The starting design is an antibody Fv set against a DUF2384 domain-containing protein from Stenotrophomonas.

Target: MSQPPVCQVLDLKAAAIRTFVRIAQAWRLSEDEQSQILTLSELPRSDEDVNRMVDDTVLLRIVNAISIYGALHSLFPDAAQADTWIHRANSAPRFGGDPAIRLMCSGSARALETVRDHLEAQLR

Starting design: VH: QVQLVQSGAEVKKPGASVKVSCKASGYTVANYPQHWVRQAPGQGLEWIGEFFLLPGELNYNEKFKSKATMTVDTSTNTAYMELSSLRSEDTAVYYCASQVDDDSPLALNYWGQGTLVTVSS VL: DIQMTQSPSSLSASVGDRVTITCSASSSVRDAYWYQQKPGKAPKLLIYDTSKLQSGVPSRFSGSGSGTDYTFTISSLQPEDIATYYCQQNWRVPWTFGQGTKVEIK

Structure prediction before any mutation:
């Protein structure tokens, strides 16, 4: 596959950020939680910020957050339960009694993938 | 209307088992977390655990992990808790509770009336 | 385990008094939840997510706080408010309740 043009990459990054912000609103995340999930010191406030701040690592974290959101809404018949699951304390070994949001905000390179894999395993 | 109706009071001897039922109406029990909480006479509330069938989450308070077994029967829309190896200190009122309310989905919004389990020789 | 410690353990107040109950968590939690239990009855949710009033609950009940320190207030005590009040956290397994605060009328 060829690399997309720079304009298409910026449009993709901007769309990804907008999607993440809408998910964060559904999850009732603070700005600190949002920036921690993306491993950013602060959220981008403009298209210039998006171009500068959203690299492949941040984009992958957004894609994983989207996958987590989608898995939750496939698993839970009730949207309120789906949107609050990341805040639910969980004794599963990977969560150790903490809610998934604690892991998602940890900065760990595989944190979001771990949560995504946990949820997607339930779908099978 | 959401309602949780528990089975009646039980008197047991030490070493016996008891199974408490919690029949739900007004919602599908499989789709929401079901909790168990106990209250010894004159004492406070103590969380035993939760069972959430979809997506399949089961969280025990470690204190009760060898004492209590939580299950759900979807065909009768009923949650169960079995207590094994009963001792006199297990004498308490046992409540079921649910997280059904869309506005307060992390809270115990609905409670059963409680089931008194008395363990005496 | 996160321990929730309520203060006071009991209180006696007159109708119309402002009543305040505090709840201290042994480590930070995201929110506190407050329940009322009348004698012989199951607990009833009053306040969720620290400060939000459950539907059908009178507006004289309120909650506030953050981190480890949470407060529950009855702005004007009524005779029907005789009960035991419990705070609760759900940030970490196991979920834990405070030991309870018994409220009586003088």
């Amino acid at each position: 596959m060829s690399q997309p043009p720079v304009c298409q990459v910026l449009d993709l990054k901007a769309a990804a950020i907008r999607t993440f912000v809408r998910i964060a609103q559904a999850w009732r995340l603070s700005e600190d939680e949002q920036s921690q999930i993306l491993t950013l010191s602060e959220l981008p406030r403009s298209d210039e910020d998006v171009n500068r701040m959203v690299d492949d690592t941040v984009l992958l974290r957004i894609v994983n957050a989207i996958s987590i959101y989608g898995a939750l809404h496939s698993l839970f018949p009730d949207a309120a339960q789906a949107d609050t699951w990341i805040h639910r304390a969980n004794s599963a070994p990977r969560f150790g009694g903490d809610p998934a949001i604690r892991l998602m905000c940890s900065g760990s390179a595989r944190a979001l993938e771990t949560v995504r894999d946990h949820l997607e395993a339930q779908l099978r | 209307q959401v309602q949780l109706v528990q089975s009646g009071a039980e008197v047991k001897k030490p070493g016996a088992s008891v199974k408490v039922s919690c029949k739900a109406s007004g919602y599908t029990v499989a789709n929401y977390p079901q909790h168990w909480v106990r209250q010894a006479p004159g004492q406070g509330l103590e969380w035993i655990g939760e069972f959430f069938l979809l997506p399949g989450e089961l969280n025990y308070n470690e204190k009760f992990k060898s004492k209590a077994t939580m299950t759900v029967d979807t065909s009768t829309n009923t949650a169960y808790m079995e207590l094994s190896s009963l001792r006199s200190e297990d004498t308490a009122v046992y409540y079921c509770a649910s997280q059904v309310d869309d506005d307060s989905p992390l809270a115990l919004n609905y409670w059963g009336q409680g089931t008194l389990v008395t363990v005496s020789s | 385990d996160i321990q929730m410690t309520q203060s006071p353990s009991s209180l006696s107040a007159s109708v119309g008094d402002r009543v305040t109950i505090t709840c201290s968590a042994s480590s930070s939690v995201r929110d506190a939840y407050w329940y009322q239990q009348k004698p012989g009855k199951a607990p009833k949710l009053l306040i969720y997510d620290t400060s939000k009033l459950q539907s059908g609950v009178p507006s004289r009940f309120s909650g506030s706080g953050s981190g480890t320190d949470y407060t529950f207030t009855i702005s004007s005590l009524q005779p029907e408010d005789i009960a035991t009040y419990y705070c609760q956290q759900n940030w970490r397994v196991p979920w834990t309740f405070g030991q309870g605060t018994k409220v009586e009328i003088k």

Numbering runs sequentially along each chain. Antibody residues carry VH or VL, and all others belong to the target. The VH loops cover the stretch from Leu75 to Ser91, with VH Glu50 pairing with Arg88. The third VL loop lies along Ala89 to Ile101, while VL Arg30 reaches Arg28, Glu33 and His87. All structures and binding outcomes here are computer predictions, not measurements.

## Round 1: VH 102 and 109

With VH Asp102 to Lys and VH Asn109 to Asp, the antibody is predicted to grip the target better. VH Asp102 packs on Ala80 but sits near Asp78, a like charge. Lysine gives up that packing and replaces the repulsion with a salt bridge. This probably explains the gain, since VH 109 makes no steady contact either way. Both mutations enter the baseline.

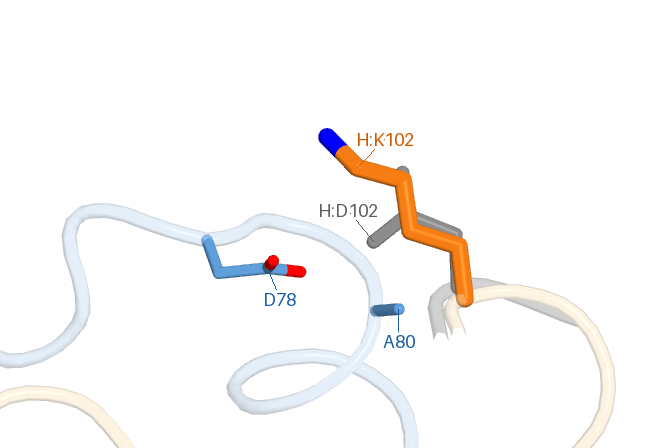
VH Asp102 to Lys beside Asp78 and Ala80, with the old side chain gray, the new one orange and target residues blue. Dashes in these pictures mark polar contacts in a single prediction; only those that persist from model to model count as bonds in the text.

## Round 2: VH 52, 99 and 106

The variant with VH Phe52 to Trp, Gln99 to Ile and Leu106 to Phe looks, in the model, like a far worse binder than the baseline. Isoleucine loses the glutamine's hydrogen bonds to Gln81 and Arg88. The larger rings find new partners, tryptophan trading Gln81 for Trp85 and phenylalanine adding His87 and Arg88, but VH Glu57 loses Trp85. The added bulk may disturb its neighbors.

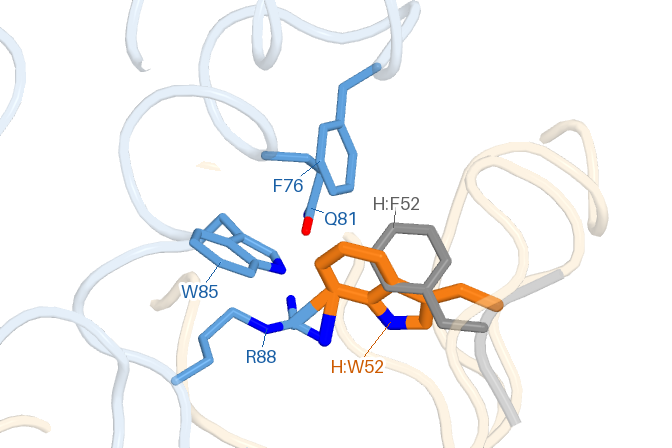
VH Phe52 to Trp, with Phe76, Gln81, Trp85 and Arg88.

## Round 3: VH 52 and VL 92

The predicted effect of VH Phe52 to Met and VL Arg92 to Val on binding is detrimental. Methionine keeps Phe76 and Gln81 but loses Arg88. Valine merely packs on Asp98, where arginine forms a salt bridge and also hydrogen-bonds to the Gly96 backbone. Those losses may outweigh relief from the like charge of nearby Arg102.

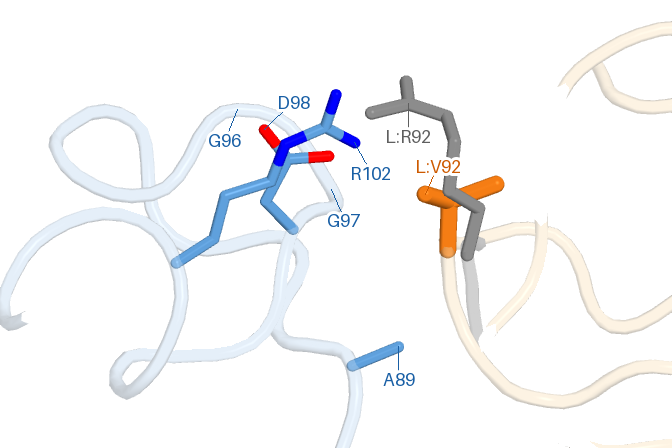
VL Arg92 to Val, with Gly96, Gly97, Asp98 and Arg102.

## Round 4: VH 52 and 106

With VH Phe52 to Ser and Leu106 to Val, the modelled grip is weaker. Valine still packs on Thr84, but the small, polar serine loses the ring's packing on Phe76, Gln81 and Arg88. Arg88 also parts from VH Pro33, Glu50 and Gln99, suggesting a wider loosening.

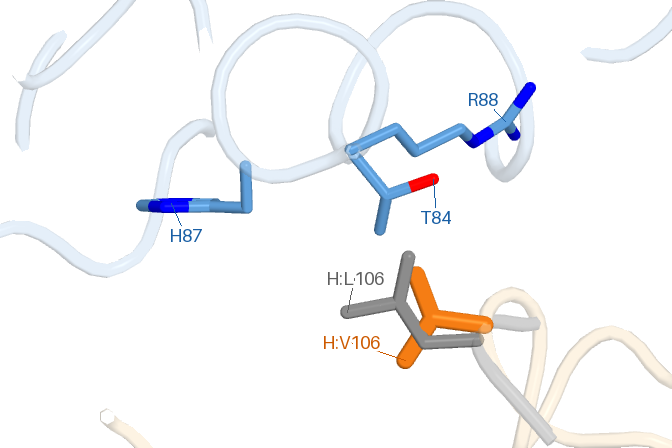
VH Leu106 to Val, with Thr84, His87 and Arg88.

## Round 5: VH 99, VL 31 and 92

Combining VH Gln99 to Leu, VL Asp31 to Asn and VL Arg92 to Tyr gives a far worse predicted binder. The model finds no reliable placement, so new contacts cannot be read. Leucine lacks the amide that bonds to Arg88, and tyrosine lacks the charge that pairs with Asp98, but neither can be singled out.

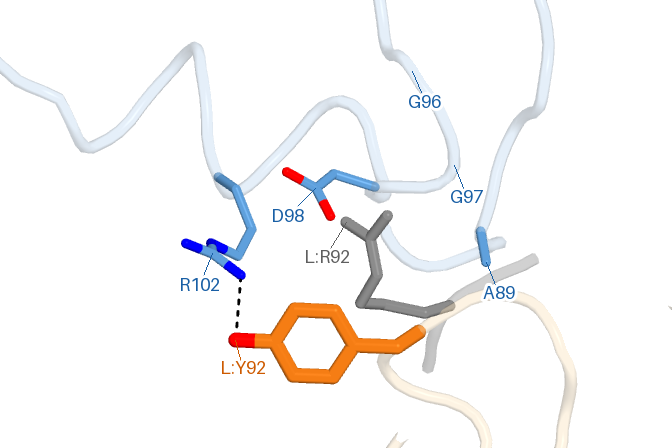
VL Arg92 to Tyr, with Gly96, Gly97, Asp98 and Arg102.

## Round 6: VH 58 and VL 90

The computed effect of VH Leu58 to Pro and VL Asn90 to Leu is strongly detrimental. The original residues only graze Ser91 and Ala89, respectively. Yet VH Glu57 loses packing on Trp85, VL Val93 leaves Ser91, and VL Arg30 loses its bond to the Arg28 backbone. Altered loop shapes could be responsible.

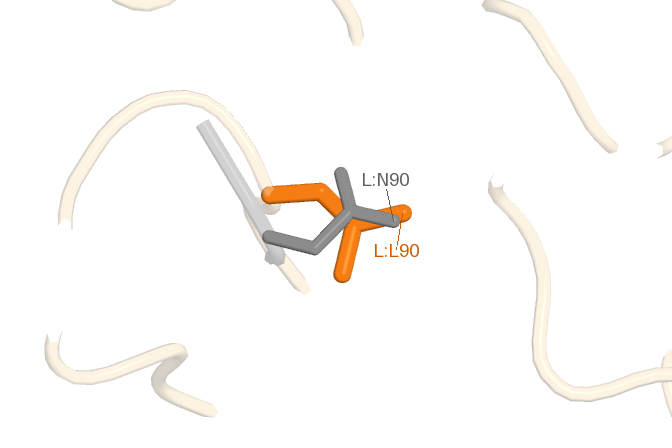
VL Asn90 to Leu, with no target residue near enough to draw.

## Round 7: VH 52 and 55

With VH Phe52 to Tyr and Pro55 to Asp, the predicted grip is about the same. Both positions keep Phe76, while tyrosine gains a hydrogen bond to Gln81 and aspartate one to Trp85. VH Glu57 loses Trp85 and VH Asn31 leaves Pro77, so gains and losses may cancel.

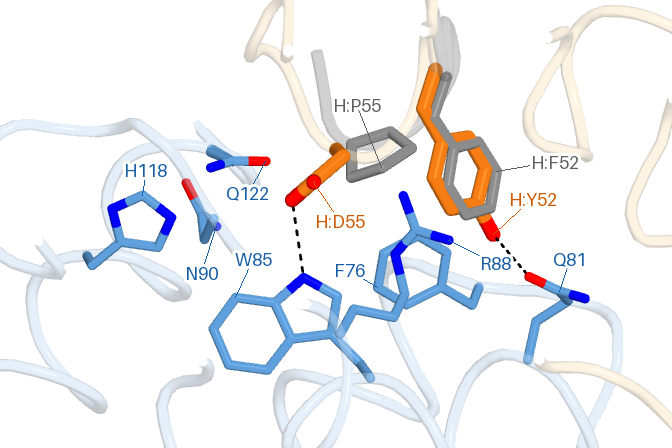
VH Phe52 to Tyr and Pro55 to Asp, with Phe76, Gln81, Trp85 and Arg88.

## Round 8: VH 55 and VL 30

The variant with VH Pro55 to Leu and VL Arg30 to Pro is modelled as a worse binder than the baseline. Leucine extends the packing from Phe76 to Leu75 and Trp85. Proline, however, abandons the arginine's hydrogen bonds to His87 and the Arg28 backbone, and the VH Lys102 salt bridge disappears. These polar losses are the likelier cause.

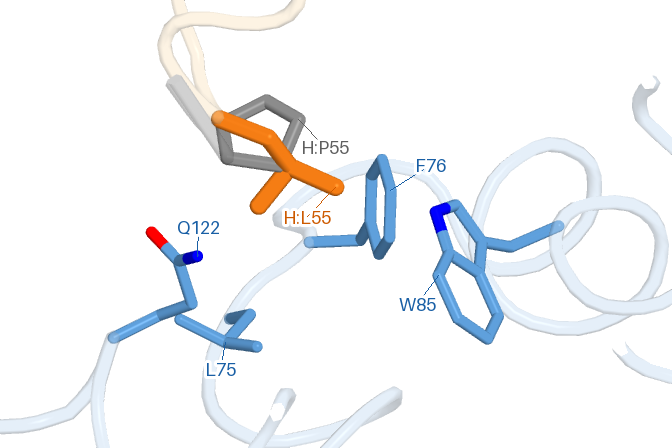
VH Pro55 to Leu, with Leu75, Phe76, Trp85 and Gln122.

## Round 9: VH 54 and 57

The expected effect of VH Leu54 to Pro and Glu57 to Asp on binding is neutral. Proline packs on Phe76 where leucine meets Pro77. The shorter aspartate loses packing on Trp85 but keeps the hydrogen bonds to Trp85 and Asn90, so the carboxylate apparently still serves. The baseline stands.

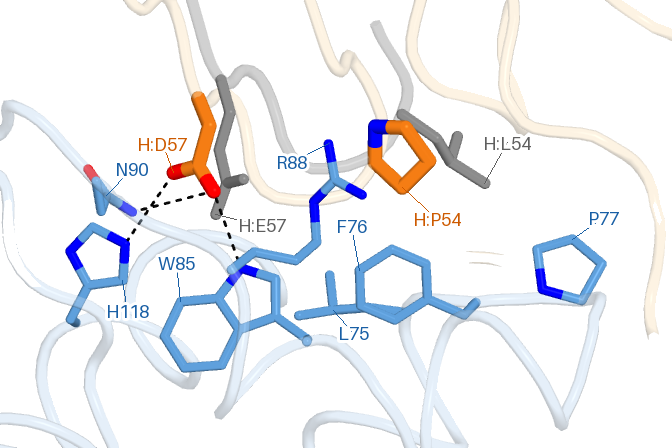
VH Glu57 to Asp and Leu54 to Pro, with Phe76, Pro77, Trp85 and Asn90.

## Round 10: VH 54, 105 and 106

With VH Leu54 to Gly, Pro105 to Arg and Leu106 to Thr, the predicted grip is far weaker. Arginine pairs with Asp78, but VH Lys102 loses that partner, so the salt bridge only changes hands. Glycine leaves Pro77, and neither VH 105 nor VH 106 still packs on Thr84. The lost nonpolar contact plausibly accounts for the decline.

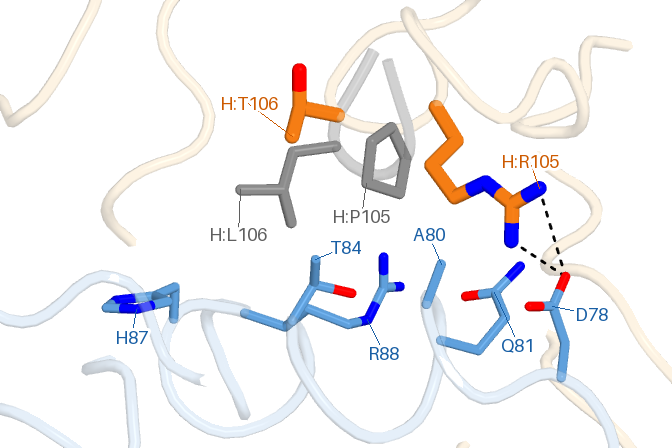
VH Pro105 to Arg and Leu106 to Thr, with Asp78, Ala80, Thr84 and His87.

## Round 11: VH 55 and 56

The VH Pro55 to Met and Gly56 to Ser variant looks, by prediction, like a better binder than the baseline. Methionine adds Leu75 and Trp85 to the proline's Phe76 contact, although VH Glu57 stops packing on Trp85. Serine makes no steady contact. Covering this hydrophobic patch probably helps; leucine reaches the same residues in round 8, but alongside the loss of VL Arg30. Both mutations carry forward.

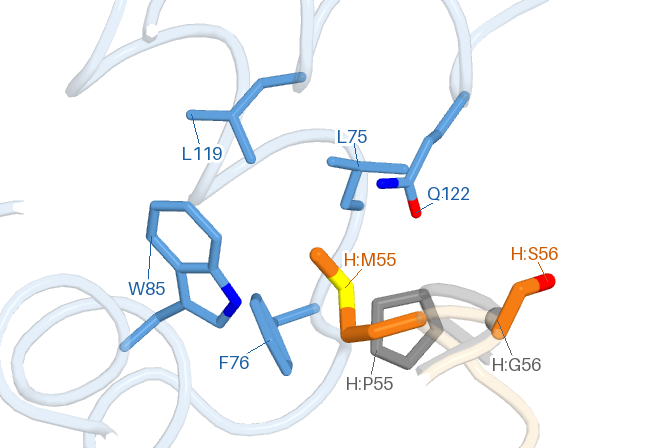
VH Pro55 to Met and Gly56 to Ser, with Leu75, Phe76 and Trp85.

## Round 12: VH 52 and VL 93

The modelled effect of VH Phe52 to Tyr and VL Val93 to Met is neutral. Tyrosine again bonds to Gln81 with no net benefit. Methionine drops Asn90 and Ser91 but keeps Ala89 and the main-chain hydrogen bond to Gly97, which needs no particular side chain.

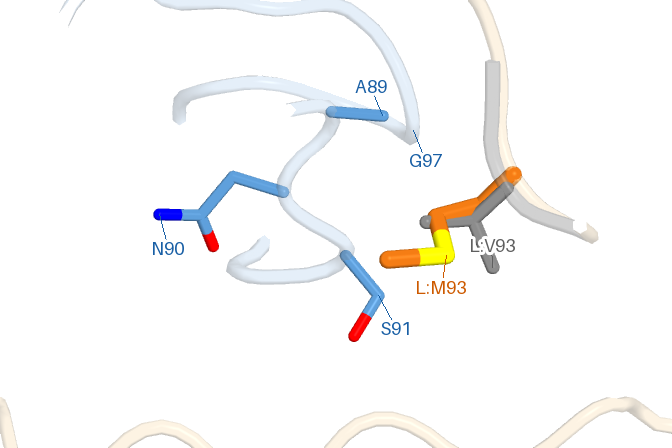
VL Val93 to Met, with Ala89, Asn90, Ser91 and Gly97.

## Round 13: VH 29 and 52, VL 31

With VH Val29 to Ile, VH Phe52 to Leu and VL Asp31 to Asn, the antibody is expected to grip better. Leucine keeps Phe76 but releases Arg88, and the other two positions make no steady contact before or after. Hydrogen bonds from VH Glu57 to Asn90 and VH Gln99 to Arg88 are lost. The contacts do not explain the gain. All three mutations join the baseline.

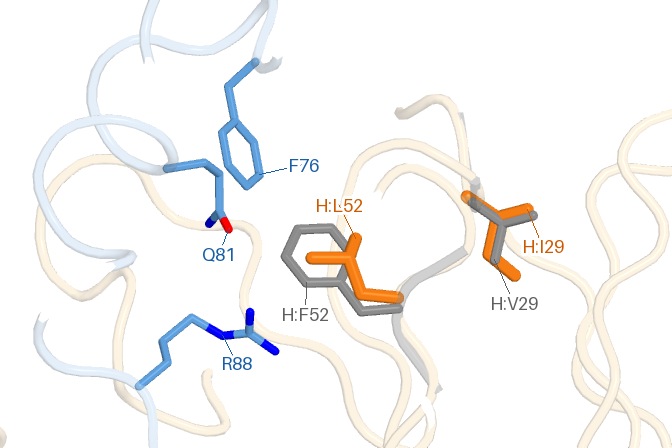
VH Phe52 to Leu and Val29 to Ile, with Phe76, Gln81 and Arg88.

## Round 14: VH 32, 33 and 106

The variant with VH Tyr32 to Thr, Pro33 to Glu and Leu106 to Phe is a far worse predicted binder than the baseline. Glutamate gains a salt bridge to Arg88, and phenylalanine keeps Thr84 and His87. Threonine, though, only brushes Gln81, forfeiting the tyrosine's packing and its hydrogen bond to Asp78. That is the most visible cost, though all three mutations could contribute.

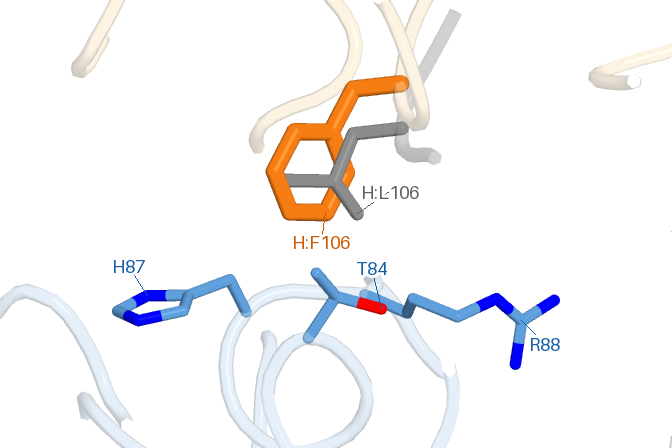
VH Leu106 to Phe, with Thr84, His87 and Arg88.

## What the target wants

The best design combines rounds 1, 11 and 13. It has a confidently modelled interface and is predicted to bind far better than the start.

Final design: VH: QVQLVQSGAEVKKPGASVKVSCKASGYTIANYPQHWVRQAPGQGLEWIGEFLLLMSELNYNEKFKSKATMTVDTSTNTAYMELSSLRSEDTAVYYCASQVDKDSPLALDYWGQGTLVTVSS VL: DIQMTQSPSSLSASVGDRVTITCSASSSVRNAYWYQQKPGKAPKLLIYDTSKLQSGVPSRFSGSGSGTDYTFTISSLQPEDIATYYCQQNWRVPWTFGQGTKVEIK

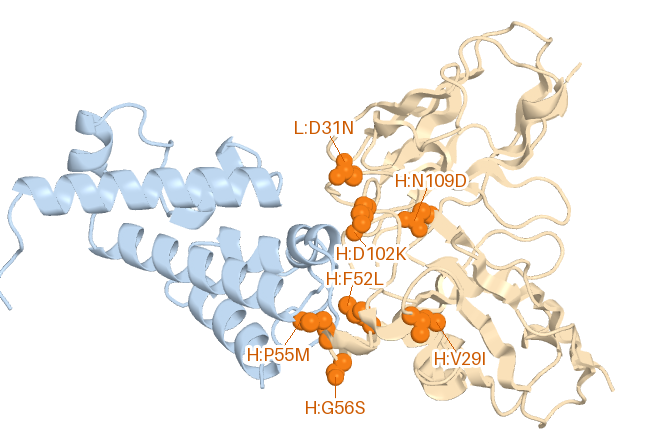
The final complex, with the target pale blue, the antibody pale orange and side chains that differ from the start as orange spheres.

Because mutations arrive together, each position's preference is an inference. The predictions favor lysine at VH 102 and tyrosine at VH 32 facing Asp78. Over Leu75, Phe76 and Trp85, they favor hydrophobic side chains: methionine at VH 55 and leucine at VH 52, where aromatic phenylalanine and tyrosine also serve. VH Pro105 and Leu106 cover Thr84, while acids at VH 50 and 57 meet Arg88 and Trp85. Arginines at VL 30 and 92 supply hydrogen bonds and salt bridges, and VL Trp91 and Val93 pack along the adjoining target surface.

The predictions disfavor an acid beside Asp78, and every tested combination that replaces either VL arginine, VH Gln99 or VH Leu106. They also warn against disturbing loop residues such as VH Leu58 and VL Asn90, or gaining a salt bridge at the expense of established packing.